# Nanobody design against an Aequorivita DUF3368 domain-containing protein

Target sequence: MDNTIISDTSCLISLDKLGMLHLLKEFYKEITITPEVSLEWGKSVPNWIVETKAQNTKLQSKLESKLGKGEASSIVLALELQPSIVIIDEAKGRKIAKTYNLEIIGTLGILILAFKNGYLDDLENTLLQLKSNGFRVSDILLQKVIDSSKPK

Starting nanobody, numbered sequentially along the chain: QVQLVESGGGSVQAGGSLRLSCAASGNTSSIYAMGWFRQAPGKEREGVAALLVAIGDTYYADSVKGRFTVSLDNAKNTVYLQMNSLKPEDTALYYCAAAKGVDLRRLFSVSGYDYWGQGTQVTVSA

Backbone model:
Amino acid sequence: MDNTIISDTSCLISLDKLGMLHLLKEFYKEITITPEVSLEWGKSVPNWIVETKAQNTKLQSKLESKLGKGEASSIVLALELQPSIVIIDEAKGRKIAKTYNLEIIGTLGILILAFKNGYLDDLENTLLQLKSNGFRVSDILLQKVIDSSKPK
Amino acid sequence: QVQLVESGGGSVQAGGSLRLSCAASGNTSSIYAMGWFRQAPGKEREGVAALLVAIGDTYYADSVKGRFTVSLDNAKNTVYLQMNSLKPEDTALYYCAAAKGVDLRRLFSVSGYDYWGQGTQVTVSA
């Protein structure tokens, strides 16, 4: 059973700033976002990104007391469309998704997969650009990822 | 060429635990994901757990969440499946699998994996 790949706003913004949004199309052919994520992103949505509204409005309202609308709606949609994987970066959102037993991955993980699959030649430079564009990651984690990606 | 050898299977009473091992050898530097699959008699092979080698992220089928844990020992090129709170419906032939590239859509699909072990039997008595 194939997973539905659902993305929060952070990954879309980060990859767009890197000029690498196309990686999501290459890897998954299609990803799904909520109308709330589309609004937060604020750009024209490519035709390979499907917009789907979450139906459980009670749960979504409850989660919006703790999370942004994009994160809350993405978590609710992922629960409705299982099996699914949510691309989500923010620590509180990741923790809440885990509480609901959702499978998650972050933007950093997507970039590592792109490198390992030959879609990205220079992981170190890409991660440094990601950080300079405002993506929150510790220097220690960043260096650990860079070191683990080298031959040897 | 990657070779995978499973071990640790056996018989256990419901509620018990087992730990499966999968030793990988050959050109293991090309492996991006390791997965565990199982096949009960008369059923199709199904994905149970997966691990992305480079980032350590783990993924589980709903039927085993909270009971099974996949982990990797890089030094030994060995992936483990810790199975706790076992149920009779967990009875199956368990396979280790490895992939050169990982499509997140196919982490639990047979078609997502390039190399396969021979399997180790797990039997859980009521």

All structures and outcomes here are model predictions, not experimental results.

## The CDR3 arginine and CDR1

Step 1. How does the binder substitution R105L affect the bound state?

Prediction: It is strongly destabilised, and the model cannot place the variant reliably. In the parent (the best design so far), R105 lies against target I5 and Y28 and hydrogen-bonds to the backbones of N3 and Y28. Leucine probably lacks the reach and polar tip this site needs.

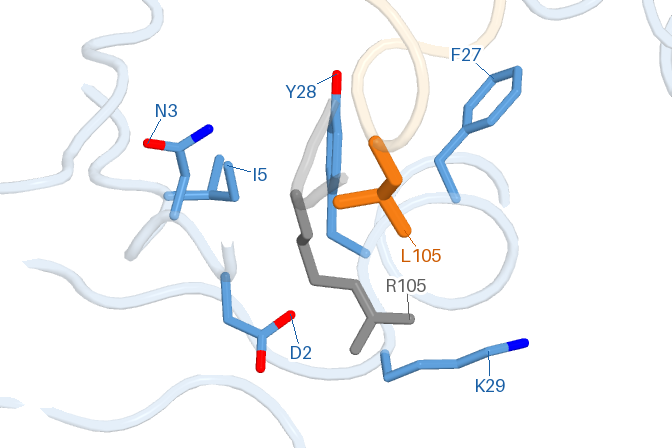
R105L near target N3, I5 and Y28, with the old side chain gray, the new one orange and target residues blue. In every panel, a dashed line is a polar contact in that particular model; the description keeps to bonds found in a majority of the models.

Step 2. Does Y32R help or harm binding?

Prediction: It harms binding greatly, leaving the binder's position uncertain. Y32 rests on target K116 and hydrogen-bonds to its backbone. Arginine would put a positive charge beside that lysine, so repulsion is a plausible cause.

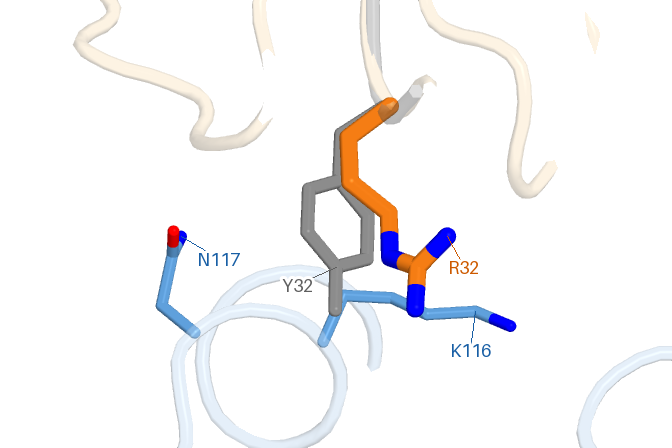
Y32R near target K116 and N117, with the variant overlaid on the parent's pose.

Step 3. Would Y32V with D57E be a gain or a loss?

Prediction: A large gain, and the pair becomes the parent. V32 still touches target K116, without the hydrogen bond. Where D57 only grazed target I104 and I105, the longer E57 forms a salt bridge with R94. Binder A54 loses contact with target K116, and binder S109 with target D2. The bridge may help, but neither substitution is tested alone.

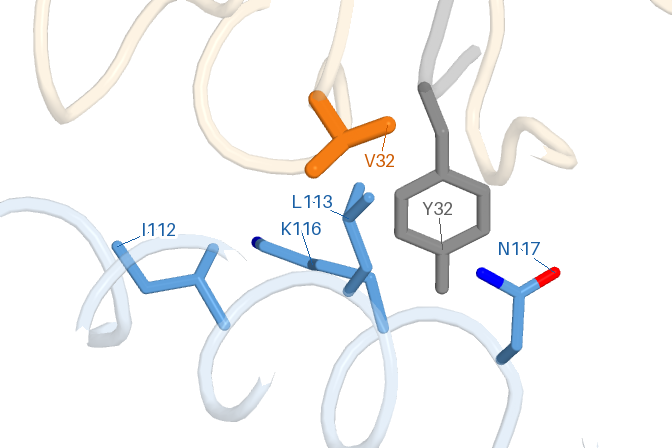
Y32V beside target I112, L113, K116 and N117.

## CDR2 and the CDR3 contact patch

Step 4. Do E57F and T58A together tighten or loosen the complex?

Prediction: They loosen it. F57 trades the salt bridge with target R94 for contact with I105. The backbone hydrogen bond from T58 to target K98 goes, and A58 merely brushes E103. Elsewhere, gains at target K116, L113 and K29 accompany losses by binder V32 and R106. The added nonpolar contact apparently cannot replace the polar links.

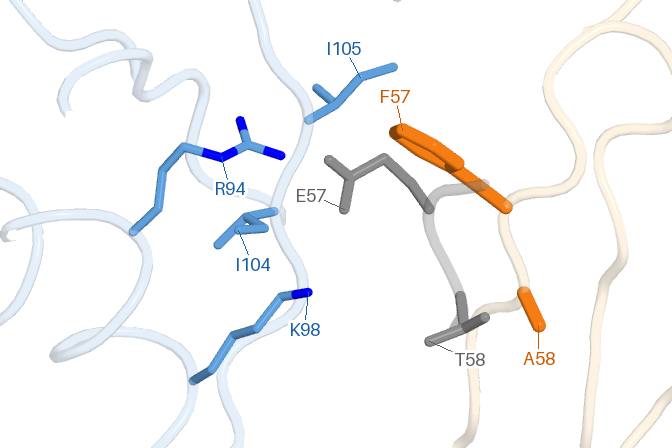
E57F and T58A near target R94, K98, I104 and I105.

Step 5. What do S30Q and L104Q do to the bound state?

Prediction: They destabilise it severely, and no dependable arrangement emerges. S30 hardly reaches target K116, whereas L104 nestles among target Y28, I85, I105 and L113, with its backbone hydrogen-bonded to N3. Glutamine may suit that oily patch poorly, though S30Q could share the blame.

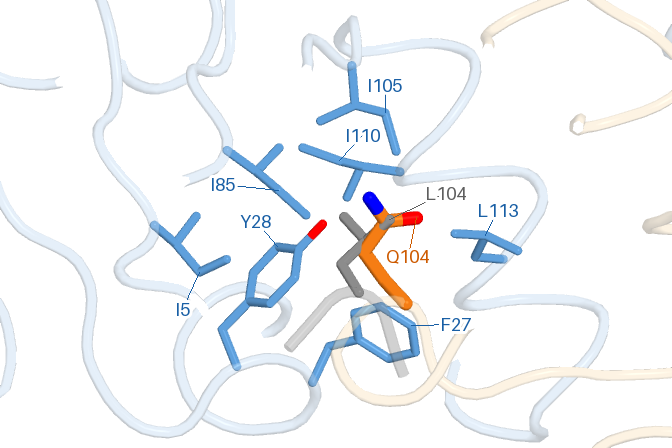
L104Q among target Y28, I85, I105 and L113.

Step 6. Does R105L help or harm the current parent?

Prediction: It again does great harm, with no trustworthy placement. Here R105 hydrogen-bonds to the backbone of target F27 as well as N3 and Y28. Leucine's side chain cannot donate hydrogen bonds, which may explain the repeated result.

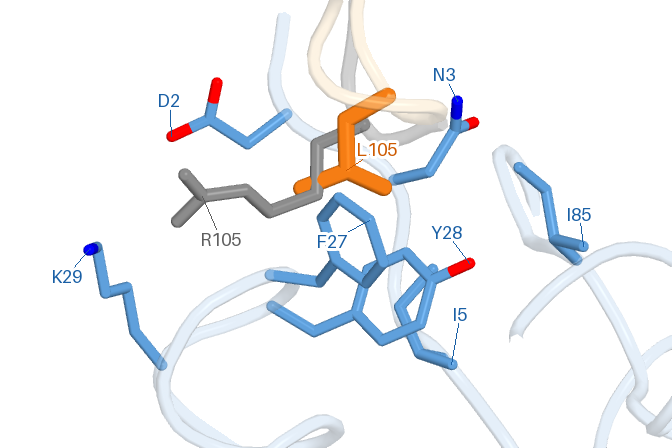
R105L near target N3, I5, F27 and Y28.

Step 7. Is Y59A a gain or a loss?

Prediction: A large loss, and the model no longer settles on a complex. Y59 leans on target E103 and hydrogen-bonds to the backbone of I104. Alanine is presumably too short to cover that surface, and has no polar group.

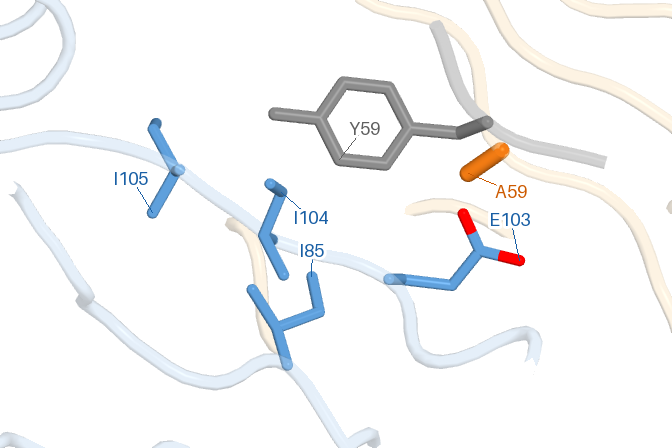
Y59A beside target I85, E103 and I104.

Step 8. Does Y59V with D103K tighten or loosen the complex?

Prediction: The pair loosens it greatly, leaving the docking unresolved. Valine cannot make the tyrosine's hydrogen bond to target I104, while lysine reverses the charge at a position that skims target F27 and Y28. Either could be responsible.

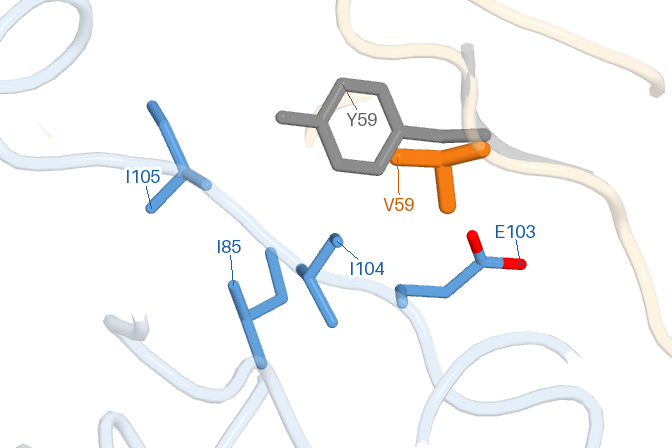
Y59V near target E103 and I104, with the variant superimposed on the parent's pose.

Step 9. How do Y59R and L104D affect the bound state?

Prediction: It is essentially unaltered, so the parent stays. R59 keeps the contact with target E103 and the hydrogen bond to I104, and also touches I85, suggesting that a long hydrogen-bond donor can replace tyrosine. D104 gives up target I105 and L113 but retains N3, Y28 and I85, adding a hydrogen bond to Y28.

Elsewhere, binder I55 and V102 take over from L52 at target L113, and binder E57 meets target I104. Binder K65 loses its hydrogen bond to target N101 and salt bridge with E103. These changes may offset one another.

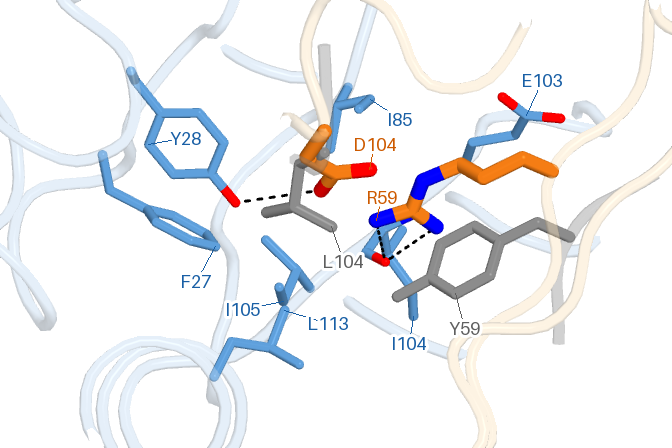
L104D and Y59R near target Y28, I85, E103 and I104.

Step 10. Does L104M help or harm binding?

Prediction: It harms binding badly, and the binder's placement becomes unreliable. Methionine is hydrophobic, so oiliness alone does not satisfy target Y28, I85, I105 and L113. Shape may matter: leucine and the aspartate tolerated in step 9 branch at the same carbon, unlike methionine and glutamine.

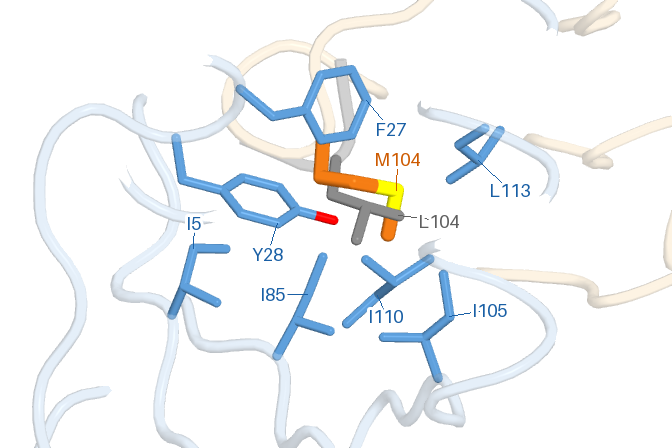
L104M among target Y28, I85, I105 and L113.

## Loops facing the target's helical surface

Step 11. Would I55Y be a gain or a loss?

Prediction: A large loss, with no convincing bound arrangement. In the parent, I55 only lightly touches target I105, G109, I112 and V145. A rigid ring with a polar tip may be too bulky for this nonpolar spot.

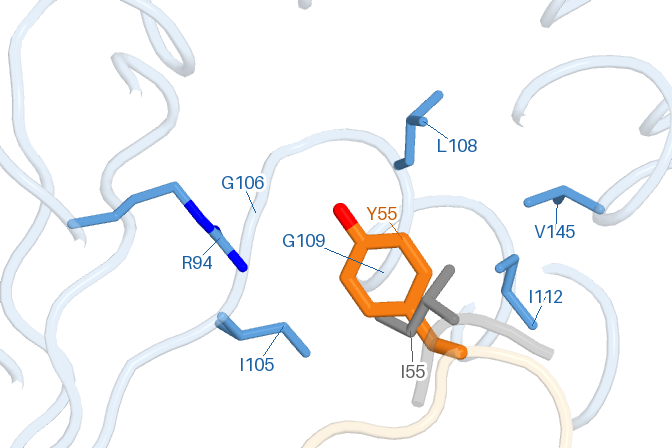
I55Y near target I105, G109, I112 and V145.

Step 12. Does S30G tighten or loosen the complex?

Prediction: It loosens it. S30 just grazes target K116, G30 makes no lasting contact, and binder V102 gains contact with target L113. These shifts hardly explain the decline; glycine may make CDR1 too flexible.

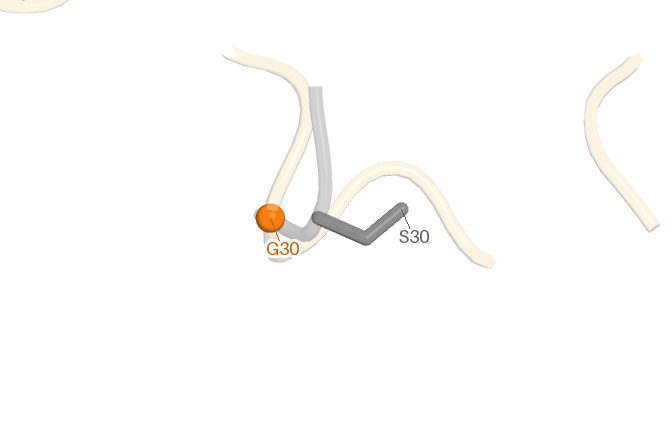
S30G, with the old binder overlaid on the new pose and no target residue close enough to draw.

Step 13. What does R105I do to the bound state?

Prediction: It destabilises it sharply, and the model cannot position the binder with confidence. Like leucine, isoleucine could offer nonpolar surface to target I5 and Y28, but no side-chain hydrogen bonds to the backbone of F27 and Y28. Arginine's length and polar end both seem useful.

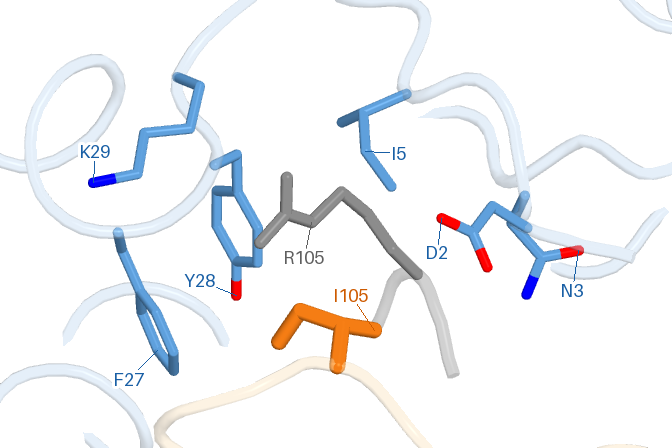
R105I near target I5, F27 and Y28, with the variant overlaid on the parent's pose.

Step 14. Does I55L help or harm binding?

Prediction: It helps, and this design becomes the parent. The glancing contacts of I55 give way to L55 sitting against target L108 and I112. Branching farther from the backbone probably fits this helix better. The improvement comes even though binder E57 loses its salt bridge with target R94.

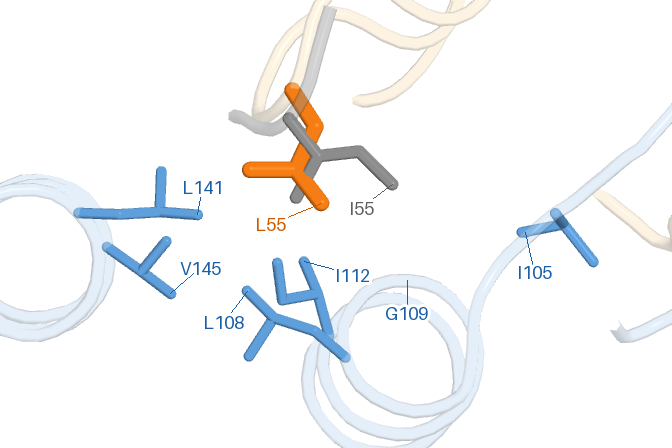
L55 replacing I55 beside target L108, G109 and I112.

## CDR3 and its neighbours

Step 15. Is L104G a gain or a loss?

Prediction: A large loss, with the complex poorly defined. Glycine removes the side chain lying among target Y28, I85, I105 and L113. It probably leaves a gap and frees the backbone that hydrogen-bonds to target N3.

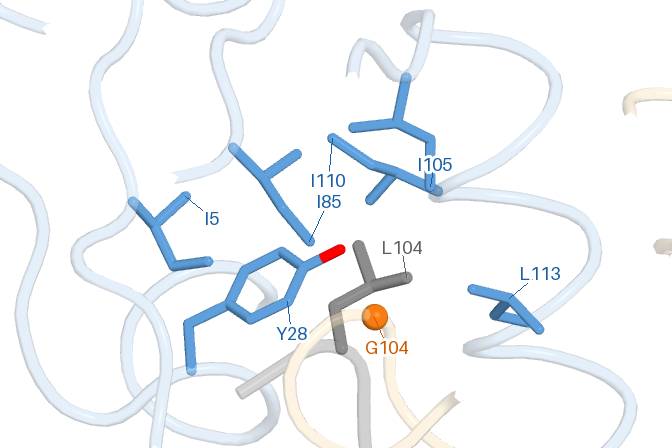
L104G among target Y28, I85, I105 and L113.

Step 16. Does D103N tighten or loosen the complex?

Prediction: It tightens it, and the substitution is carried forward. D103 only skims target F27 and Y28, whereas N103 rests on both and hydrogen-bonds to the backbone of F27. Binder R105 also gains a hydrogen bond to the backbone of target E30. Asparagine keeps aspartate's size but is neutral and can donate a hydrogen bond, which likely lets it settle closer.

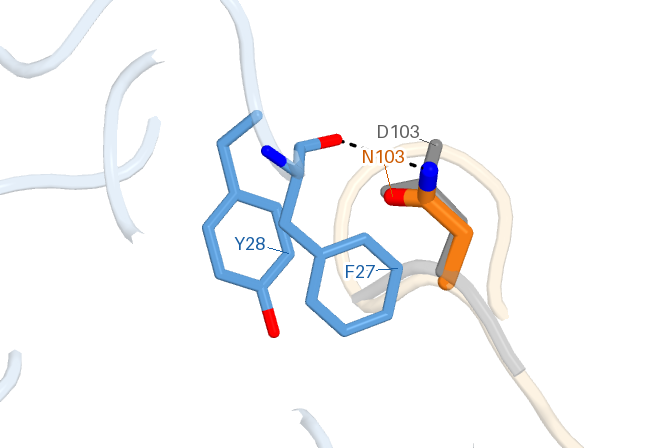
D103N beside target F27 and Y28.

Step 17. How do L52V and G101Y affect the bound state?

Prediction: It is strongly destabilised, and the binder adopts a different pose. In the parent, L52 contacts target L113 and G101 brushes N117. Now V52 meets target Y100, while Y101 grazes Q82. A shortened side chain or a crowded CDR3 could each upset the original fit.

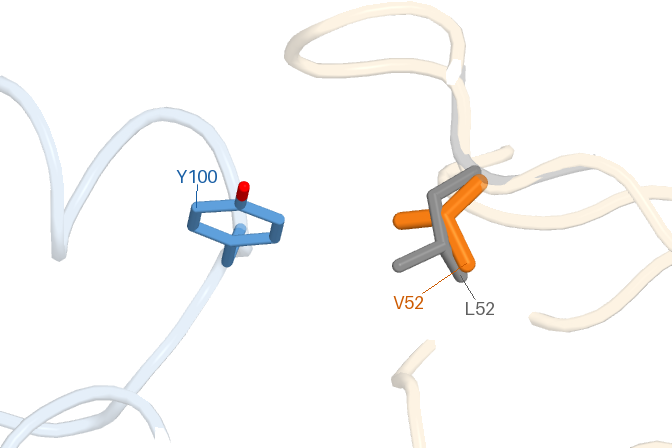
L52V near target Y100, with the old binder overlaid on the new pose.

Step 18. Does N103Y help or harm binding?

Prediction: It does great harm, leaving no reliable placement. Tyrosine probably cannot reproduce the amide's short hydrogen bond to the backbone of target F27, and its ring may crowd F27 and Y28.

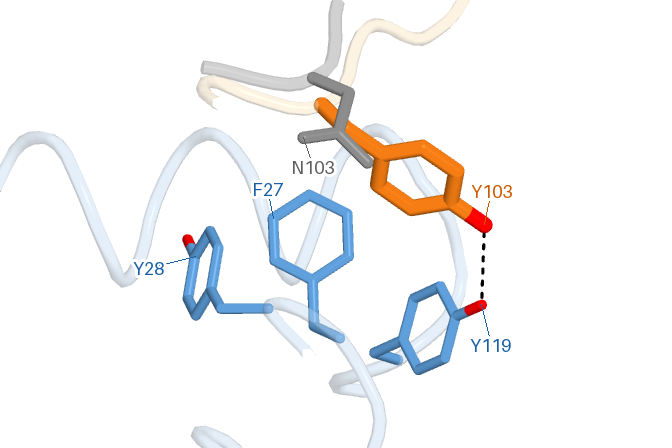
N103Y near target F27, Y28 and Y119.

## The interface as a whole

The best design comes from step 16 and carries Y32V, I55L, D57E and D103N. It is predicted to bind far better than the start, with a confidently modelled interface.

Its sequence: QVQLVESGGGSVQAGGSLRLSCAASGNTSSIVAMGWFRQAPGKEREGVAALLVALGETYYADSVKGRFTVSLDNAKNTVYLQMNSLKPEDTALYYCAAAKGVNLRRLFSVSGYDYWGQGTQVTVSA

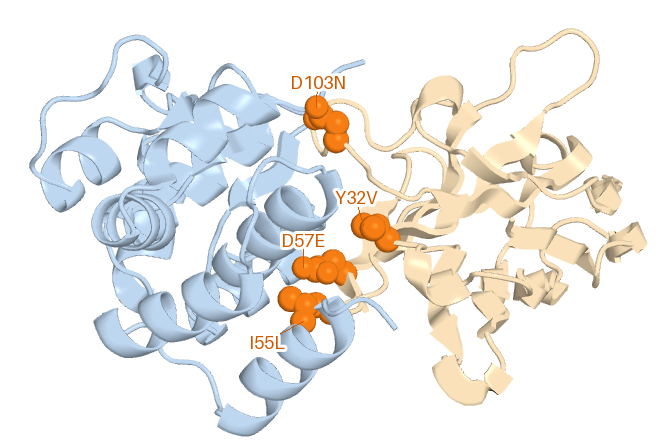
The final complex, with the target pale blue, the binder pale orange and side chains changed from the start as orange spheres.

The predictions favor a CDR3 fitted closely around target F27 and Y28: a small neutral amide at binder position 103, leucine at 104 reaching target I85, I105 and L113, and arginine at 105 hydrogen-bonding to the target backbone. Binder R106 adds a salt bridge with target D2.

Binder position 59 appears to need a long side chain that hydrogen-bonds to target I104, while neighbouring binder Y60 and K65 engage target E103. Along the target helix, the favored design uses modest nonpolar side chains: L55 against L108 and I112, L52 against L113, and V32 against K116. Valine at 32 and glutamate at 57 are supported only as a pair.

The predictions disfavor arginine at binder position 32, tyrosine at 55 or 103, alanine at 59, glycine at 30 or 104, methionine at 104, and leucine or isoleucine at 105.